# Substitutions in a minibinder against a Bacteroidota general stress protein

The target was the general stress protein FMN-binding split barrel domain-containing protein from Bacteroidota.

Target sequence: MNTQTAQETQAQILKNKILELQSALFFSESSSIVKLPTHVISEVEIDEEEQIWFVIPKPVQHIDAFDKEIPAKLDFFRKGMDFFVKVTGTAYIIADREEIDYHPTLSAEMKERMKGERVIAMKVRMQDMELVDNSPKPTRNWFQASRSQLSSWFF

Starting binder sequence: QKLSEKTQERLKRLYPILKRLLKEAGFSEEDIEELAKLLYIILKRAEESGAEIEDSTIKKFIYLYFFPN

Predicted complex (target, then binder):
Amino acid sequence: MNTQTAQETQAQILKNKILELQSALFFSESSSIVKLPTHVISEVEIDEEEQIWFVIPKPVQHIDAFDKEIPAKLDFFRKGMDFFVKVTGTAYIIADREEIDYHPTLSAEMKERMKGERVIAMKVRMQDMELVDNSPKPTRNWFQASRSQLSSWFF
Amino acid sequence: QKLSEKTQERLKRLYPILKRLLKEAGFSEEDIEELAKLLYIILKRAEESGAEIEDSTIKKFIYLYFFPN
Repeated sequence: MNTQTAQETQAQILKNKILELQSALFFSESSSIVKLPTHVISEVEIDEEEQIWFVIPKPVQHIDAFDKEIPAKLDFFRKGMDFFVKVTGTAYIIADREEIDYHPTLSAEMKERMKGERVIAMKVRMQDMELVDNSPKPTRNWFQASRSQLSSWFF
Repeated sequence: QKLSEKTQERLKRLYPILKRLLKEAGFSEEDIEELAKLLYIILKRAEESGAEIEDSTIKKFIYLYFFPN
């Protein structure tokens, strides 16, 4: 039986779902010296090494973490989809423009975006990906629990 | 599993504002329920991660979610 092929297909399916969703919340966890603010990510690309590439606005505070590994999470959502994707990984701030310019598979559009003056370029090496079923049609139990929780929060 | 009291207060403040925005834009009651679900998931995820998330970032994400390009 070919479990290697099944695992590769599952991983490819998850990557395709991330690219389909595109929009995410980026959370940097504060175990590192640098704590980046949580940001909305609008567009991403995934390279051959399963790294997610994107930009964030330059933060107001000074960043001195170009060689640091930053524990991070990306939660991908899109309206109309039956799922969302949670990614856990390690984020890196890209200091070397040549890494961007000579990257073999990033699109020209992404490369240009990453070199903008008002952004910092980032990549996340994915360590774990979880597909969460977000079926819009309720299981009755889920729907009732959410309504009850909402009532307790807002009334 | 339960959200902290601080996070519950954020929900009580943010949800009515965003709900009104969606209603004024013509979104359905199903979309309003989806908003509540998303706010819960976002705030729970941030709390579990020890991450800080500003109200403006939550609003921006919700806006992009419901009003895509």

All structures and all effects on binding were computed, not measured.

1. The first variant combined Lys12Leu, Leu64Met and Tyr65Phe. Binder Lys12 had rested on target Trp153 and Phe154, Leu64 had grazed target Val40 and Ser42, and Tyr65 had lain against target Phe77, Arg78 and Lys79. As I read the prediction, this was a non-event for binding, and the starting design was kept. Phe65 held the same partners, suggesting that the hydroxyl was dispensable. Met64 settled against target Ser23, Val40 and Ser42, and Leu12 met target Phe155, but the binder shifted and its N-terminal region lost contact with target Trp153.

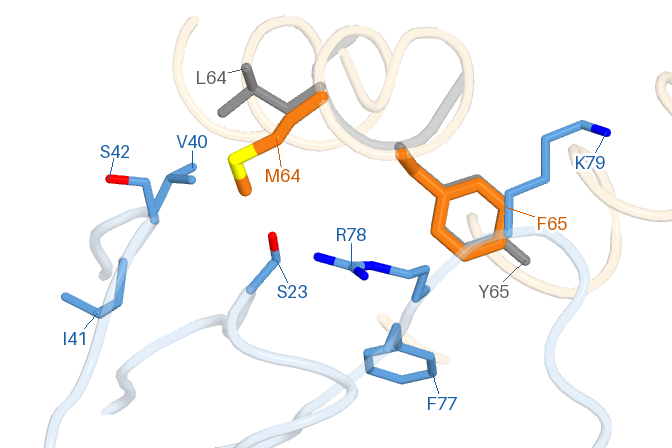
Tyr65Phe and Leu64Met near target Val40, Ser42, Phe77 and Lys79, with old side chains gray, new ones orange and target residues blue. Here and below, any dashes link polar atoms that lie close in one sampled model; the text counts only contacts that most of the models share.

2. Arg45Tyr came with Leu64Asn. Binder Arg45, in helix 2, had formed a salt bridge with target Asp75 beside the like charges of target Lys73 and Lys86; Leu64 had brushed target Val40 and Ser42. So edited, the binder was predicted to bind less strongly. It could not be placed reliably, so the loss of the salt bridge was only a plausible cause.

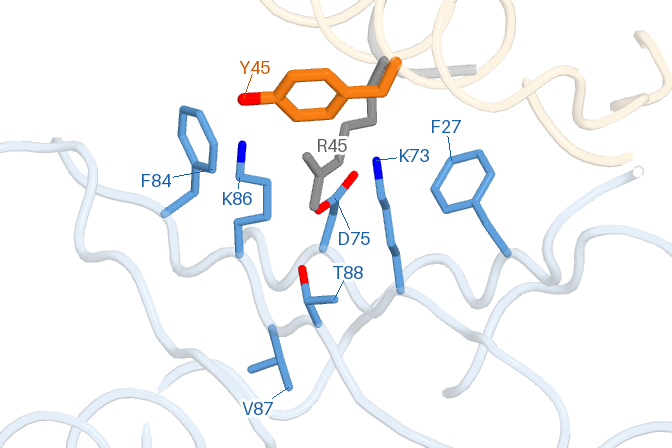
Arg45Tyr near target Phe27, Lys73, Asp75 and Lys86.

3. Arg45Tyr was next paired with Phe61Ser. Binder Arg45 had bridged to target Asp75, while Phe61, in helix 3, had sat among target Ala24, Leu25, Val40 and Phe77. The pair appeared to leave predicted affinity far lower. No dependable arrangement emerged. Since variant 2 shared Arg45Tyr, the steeper fall suggested that a small, polar serine could not cover this hydrophobic patch.

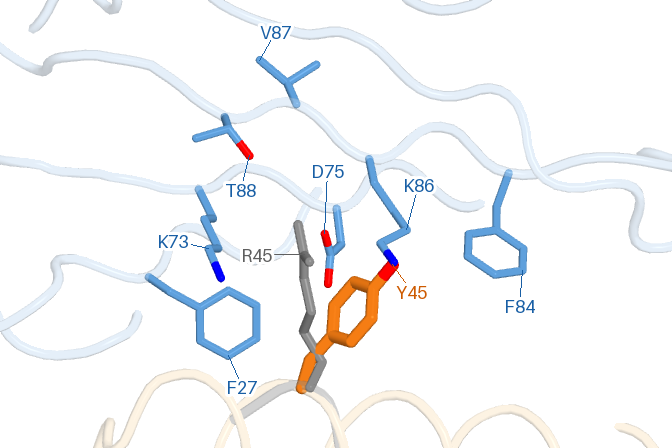
Arg45Tyr near target Lys73, Asp75 and Lys86, with the variant laid onto the earlier design's pose.

4. Ala51Ile and Phe61Tyr changed a binder loop residue touching target Phe27 and the ring lying against target Leu25 and Phe77. Given these substitutions, computed binding dropped sharply. The binder's position became uncertain. Burying a hydroxyl among nonpolar side chains may have been costly, or the larger isoleucine may have crowded the loop.

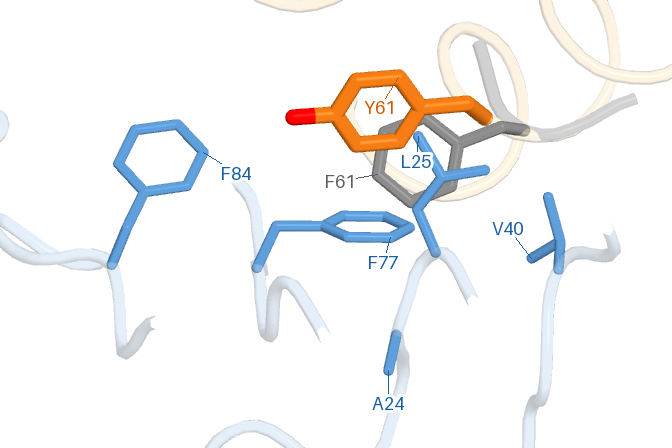
Phe61Tyr among target Ala24, Leu25, Val40 and Phe77.

5. Lys60Val and Tyr65Arg both fell in binder helix 3, where Lys60 had leaned on target Val40 and Tyr65 on target Phe77, Arg78 and Lys79. I took the prediction as a large loss for binding. There was no trustworthy structure to inspect, but arginine would have replaced an aromatic ring with a positive charge beside basic target residues, a likely source of repulsion.

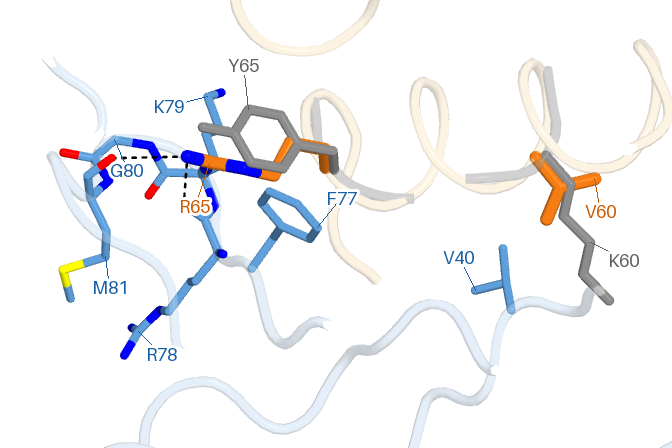
Tyr65Arg and Lys60Val near target Val40, Phe77, Arg78 and Lys79.

6. This variant carried Leu3Phe, Glu34Ala and Phe61Trp. Binder Leu3 had touched target Trp153, Glu34 had just reached target Lys79, and Phe61 had occupied the patch around target Leu25. With these substitutions, the binder was expected to bind less strongly. Its placement was unresolved. Tryptophan may have been too bulky for the patch, although the other substitutions could have contributed.

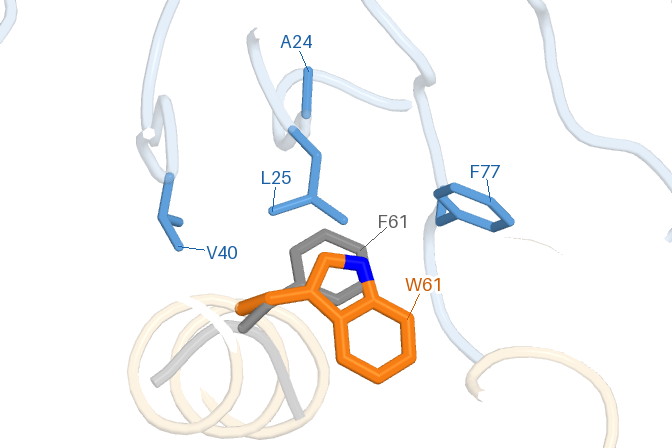
Phe61Trp near target Ala24, Leu25, Val40 and Phe77, with the variant laid onto the earlier design's pose.

7. Glu52Trp and Ile53Tyr altered the binder loop before helix 3. Glu52 had made a backbone hydrogen bond to target Thr38, and Ile53 had contacted target Leu25 and Thr38. Modelled affinity seemed to stay about where it was. In a shifted complex, Trp52 met target Pro37 and bonded to the Thr38 backbone, Tyr53 lost target Leu25, and binder Ile42 gained target Phe77. The gains and losses may have cancelled.

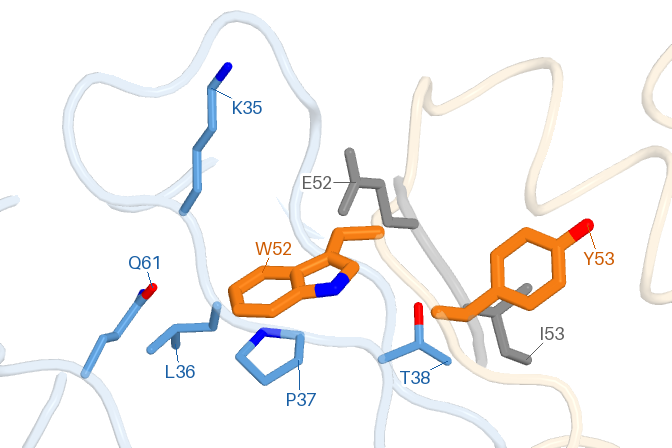
Glu52Trp and Ile53Tyr near target Pro37 and Thr38, with the old binder laid onto the new pose.

8. Leu11Phe was combined with Phe27Tyr. Binder Leu11 had lain against target Trp153 and Phe154, and binder Phe27 against target Lys79. Predicted binding stayed roughly level, leaving the starting design as the best design so far. Phe11 touched target Leu150 and Phe154, apparently trading one hydrophobic contact for another, while binder Tyr27 only skimmed target Lys79.

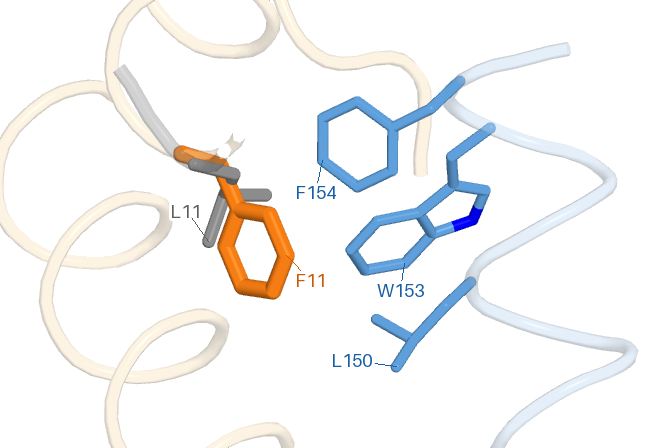
Leu11Phe beside target Leu150, Trp153 and Phe154.

9. Tyr15Phe came with Ile41Tyr. Binder Tyr15, in helix 1, had touched target Phe154, and Ile41, in helix 2, target Phe77 and Phe84. To my eye, the prediction was a large gain for binding, and both substitutions were carried forward. Phe15 kept its partner, while Tyr41 hydrogen-bonded to target Asp75 and lay against target Trp142. Among other adjustments, binder Glu34 gained a salt bridge with target Lys79, and binder Lys37 exchanged target Trp142 for Leu150. Tyrosine plausibly suited an aromatic site with an acid at its edge, though neither substitution was tested alone.

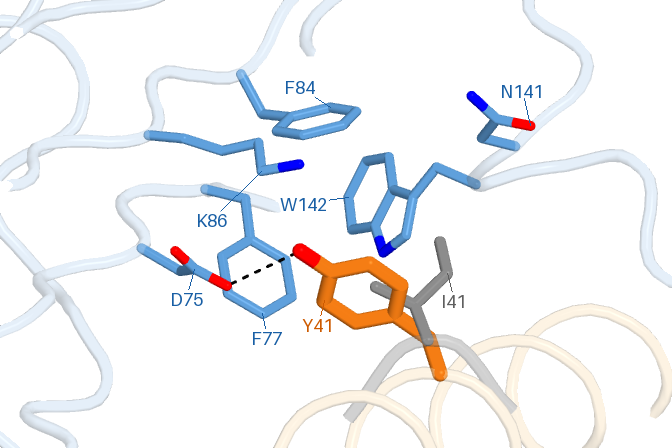
Ile41Tyr among target Asp75, Phe77, Phe84 and Trp142.

10. Lys37Arg, Leu39Trp and Glu52His followed. Binder Lys37 had rested on target Phe143 and Leu150, Leu39 had no lasting target contact, and Glu52 had touched target Ser30 and hydrogen-bonded to target Thr38. Edited this way, the binder was predicted to bind far less strongly. It shifted, with Arg37 merely brushing target Pro136, Trp39 finding no partner and His52 retaining part of the bonding to Thr38. The backbone bond with target Ser30 passed from binder Gly50 to Ser49. Lost packing at position 37 may have been part of the cost.

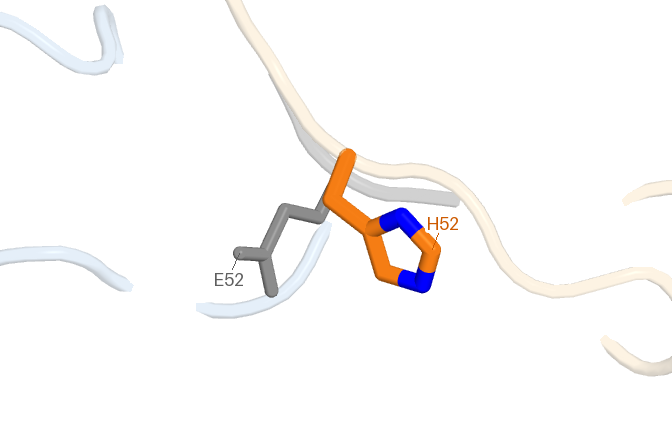
Glu52His, with the old binder laid onto the new pose and no target residue close enough to be drawn.

11. Lys37Ile and Arg45Ile replaced basic residues in binder helix 2. Lys37 had contacted target Phe143 and Leu150, and Arg45 had touched target Phe27 while pairing with target Asp75. The substitutions appeared to leave computed affinity lower. The isoleucines kept those hydrophobic partners, but the salt bridge disappeared, as did the backbone bond between binder Gly50 and target Ser30. New packing elsewhere apparently did not compensate.

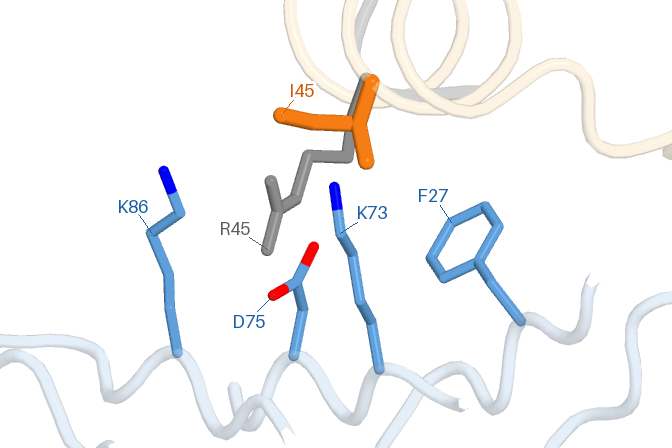
Arg45Ile near target Phe27, Lys73, Asp75 and Lys86.

12. This variant joined Lys2Arg, Ala36Asn and Leu64Phe. Binder Lys2 had no regular partner, Ala36 had touched target Phe154, and Leu64 target Ser23 and Ser42. Modelled binding dropped. The binder moved, placing Phe64 against target Val40 and Ser42, while Arg2 stayed free and both Asn36 and binder Phe15 lost target Phe154. A polar amide may have been a poor neighbor for that ring.

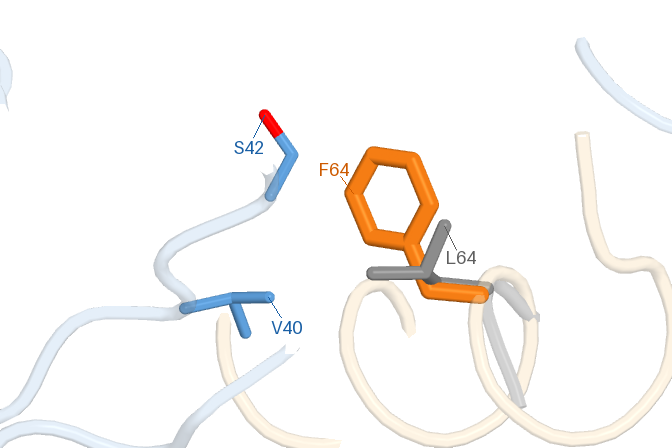
Leu64Phe beside target Val40 and Ser42, with the old binder laid onto the new pose.

13. Tyr40Phe was paired with Ser49Ile. In the best design so far, binder Tyr40 had touched target Ala145, and Ser49 had hydrogen-bonded to target Lys73. As I saw it, the pair was a predicted gain for binding, and both were kept. Phe40 met target Trp153, Ile49 lay against target Phe27 and Lys73, and binder Arg45 no longer sat close to that lysine's charge. Added hydrophobic contact and reduced repulsion could each have helped.

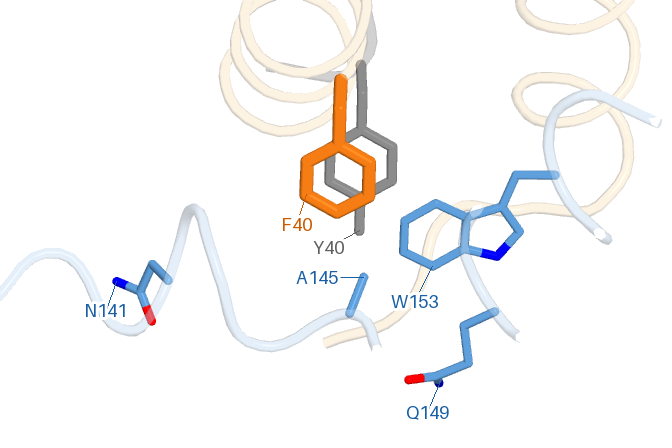
Tyr40Phe near target Ala145, Gln149 and Trp153.

14. Gln8Leu accompanied Tyr65Ala. Binder Gln8 had grazed target Trp153, and Tyr65 had covered target Phe77, Arg78 and Lys79. With this pair, the binder was expected to hold the target less strongly. Leu8 settled on Trp153, but Ala65 made only a backbone hydrogen bond with Lys79. Other binder residues gathered around that lysine, yet binder Glu34 lost its salt bridge to it. Together with variants 1 and 5, this suggested that the ring at position 65 mattered.

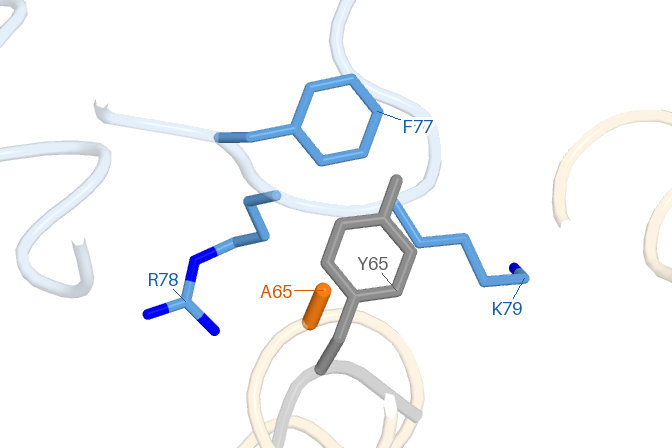
Tyr65Ala beside target Phe77, Arg78 and Lys79.

15. Glu33Asp, Leu35Ala and Gly50Lys came together. Binder Glu33 and Leu35 had no persistent target contacts, while Gly50 had bonded through its backbone to target Ser30. Predicted affinity seemed essentially unchanged, and the substitutions were not kept. Asp33 and Ala35 remained unengaged, and Lys50 preserved the bonds, presumably because they did not depend on the side chain.

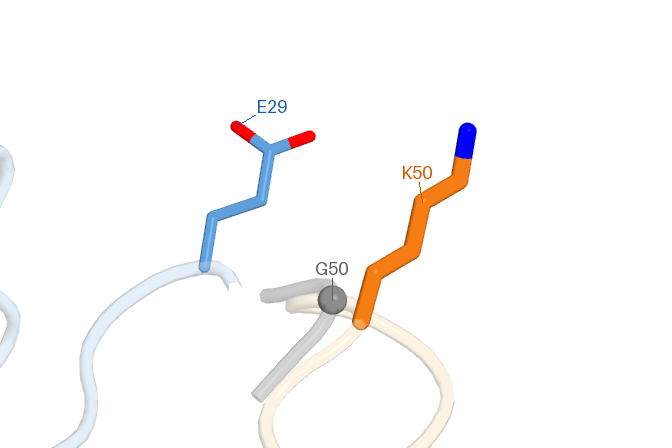
Gly50Lys near target Glu29, with the old binder laid onto the new pose.

16. Arg45Ile returned with Phe61His. Binder Arg45 had engaged target Phe27 and Asp75, and Phe61 target Ala24, Leu25, Val40 and Phe77. Computed binding fell steeply. In the shifted complex, Ile45 kept only target Phe27 and His61 only target Leu25 and Phe77, while binder Phe15 and Lys37 also lost contacts. The missing salt bridge and a smaller, more polar ring probably both contributed.

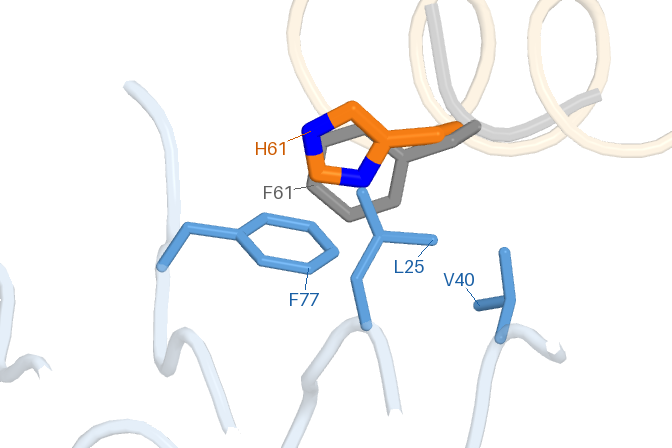
Phe61His near target Leu25, Val40 and Phe77, with the old binder laid onto the new pose.

17. Ile17Met, Glu54Tyr and Asn69Gln changed binder residues that had no consistent contact with the target. I read the prediction as a gain for binding, and all three were kept. Met17 and Gln69 still had no partners, but Tyr54 rested on target Pro37, and binder Glu52 moved its packing there from target Ser30. Aromatic rings often stack well on proline, which offered a likely explanation, though Glu54Tyr was not tested alone.

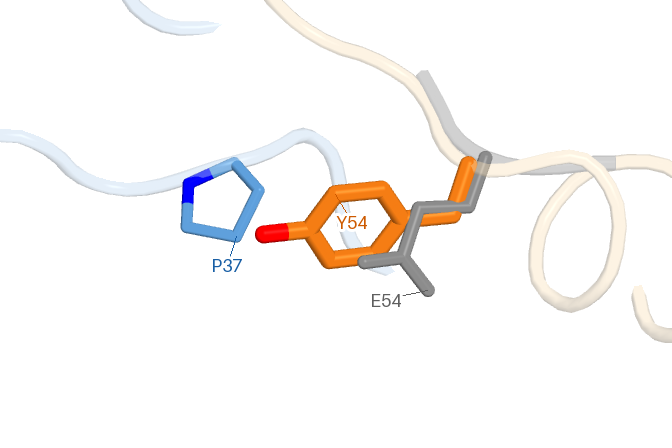
Glu54Tyr beside target Pro37.

Variant 17 was the best design overall and was predicted to bind far better than the start, with a confidently modelled interface. It carried Tyr15Phe, Ile17Met, Tyr40Phe, Ile41Tyr, Ser49Ile, Glu54Tyr and Asn69Gln.

Final binder sequence: QKLSEKTQERLKRLFPMLKRLLKEAGFSEEDIEELAKLLFYILKRAEEIGAEIYDSTIKKFIYLYFFPQ

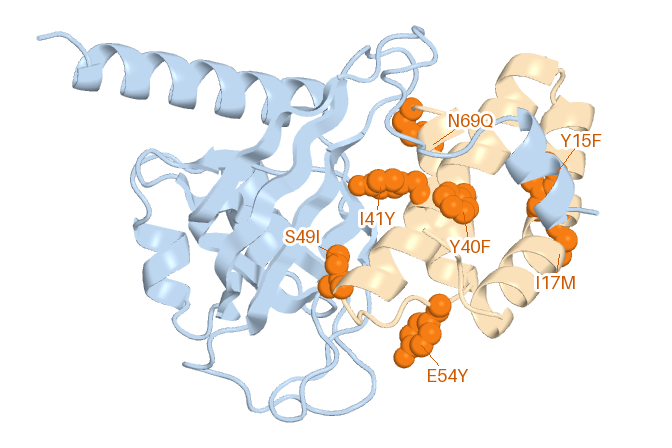
The whole final complex, with the target pale blue, the binder pale orange and side chains that differ from the start shown as orange spheres.

For this target, the predictions favored an aromatic center on the binder: Phe61 on target Ala24, Leu25, Val40 and Phe77; Tyr41 among the target's rings and bonded to its Asp75; and tyrosine or phenylalanine at position 65 against target Phe77, Arg78 and Lys79. Around it they favored complementary charges, with binder Arg45 facing target Asp75, and binder Asp31 and Glu34 facing target Lys79.

At the edges, they favored nonpolar binder residues at positions 11, 15, 36 and 40 against the target helix bearing Trp153 and Phe154, and binder Lys37 lying along target Phe143 and Leu150. Near the binder loop, they favored Ile49 on target Phe27, Tyr54 on target Pro37, and backbone bonds from positions 50 and 52 to target Ser30 and Thr38.

The predictions disfavored variants that replaced binder Phe61 or Arg45, removed the ring at position 65, changed Lys37 or made position 36 polar. Because every variant combined substitutions, each preference remained an inference, best supported at positions 61, 45 and 65, where the pattern recurred.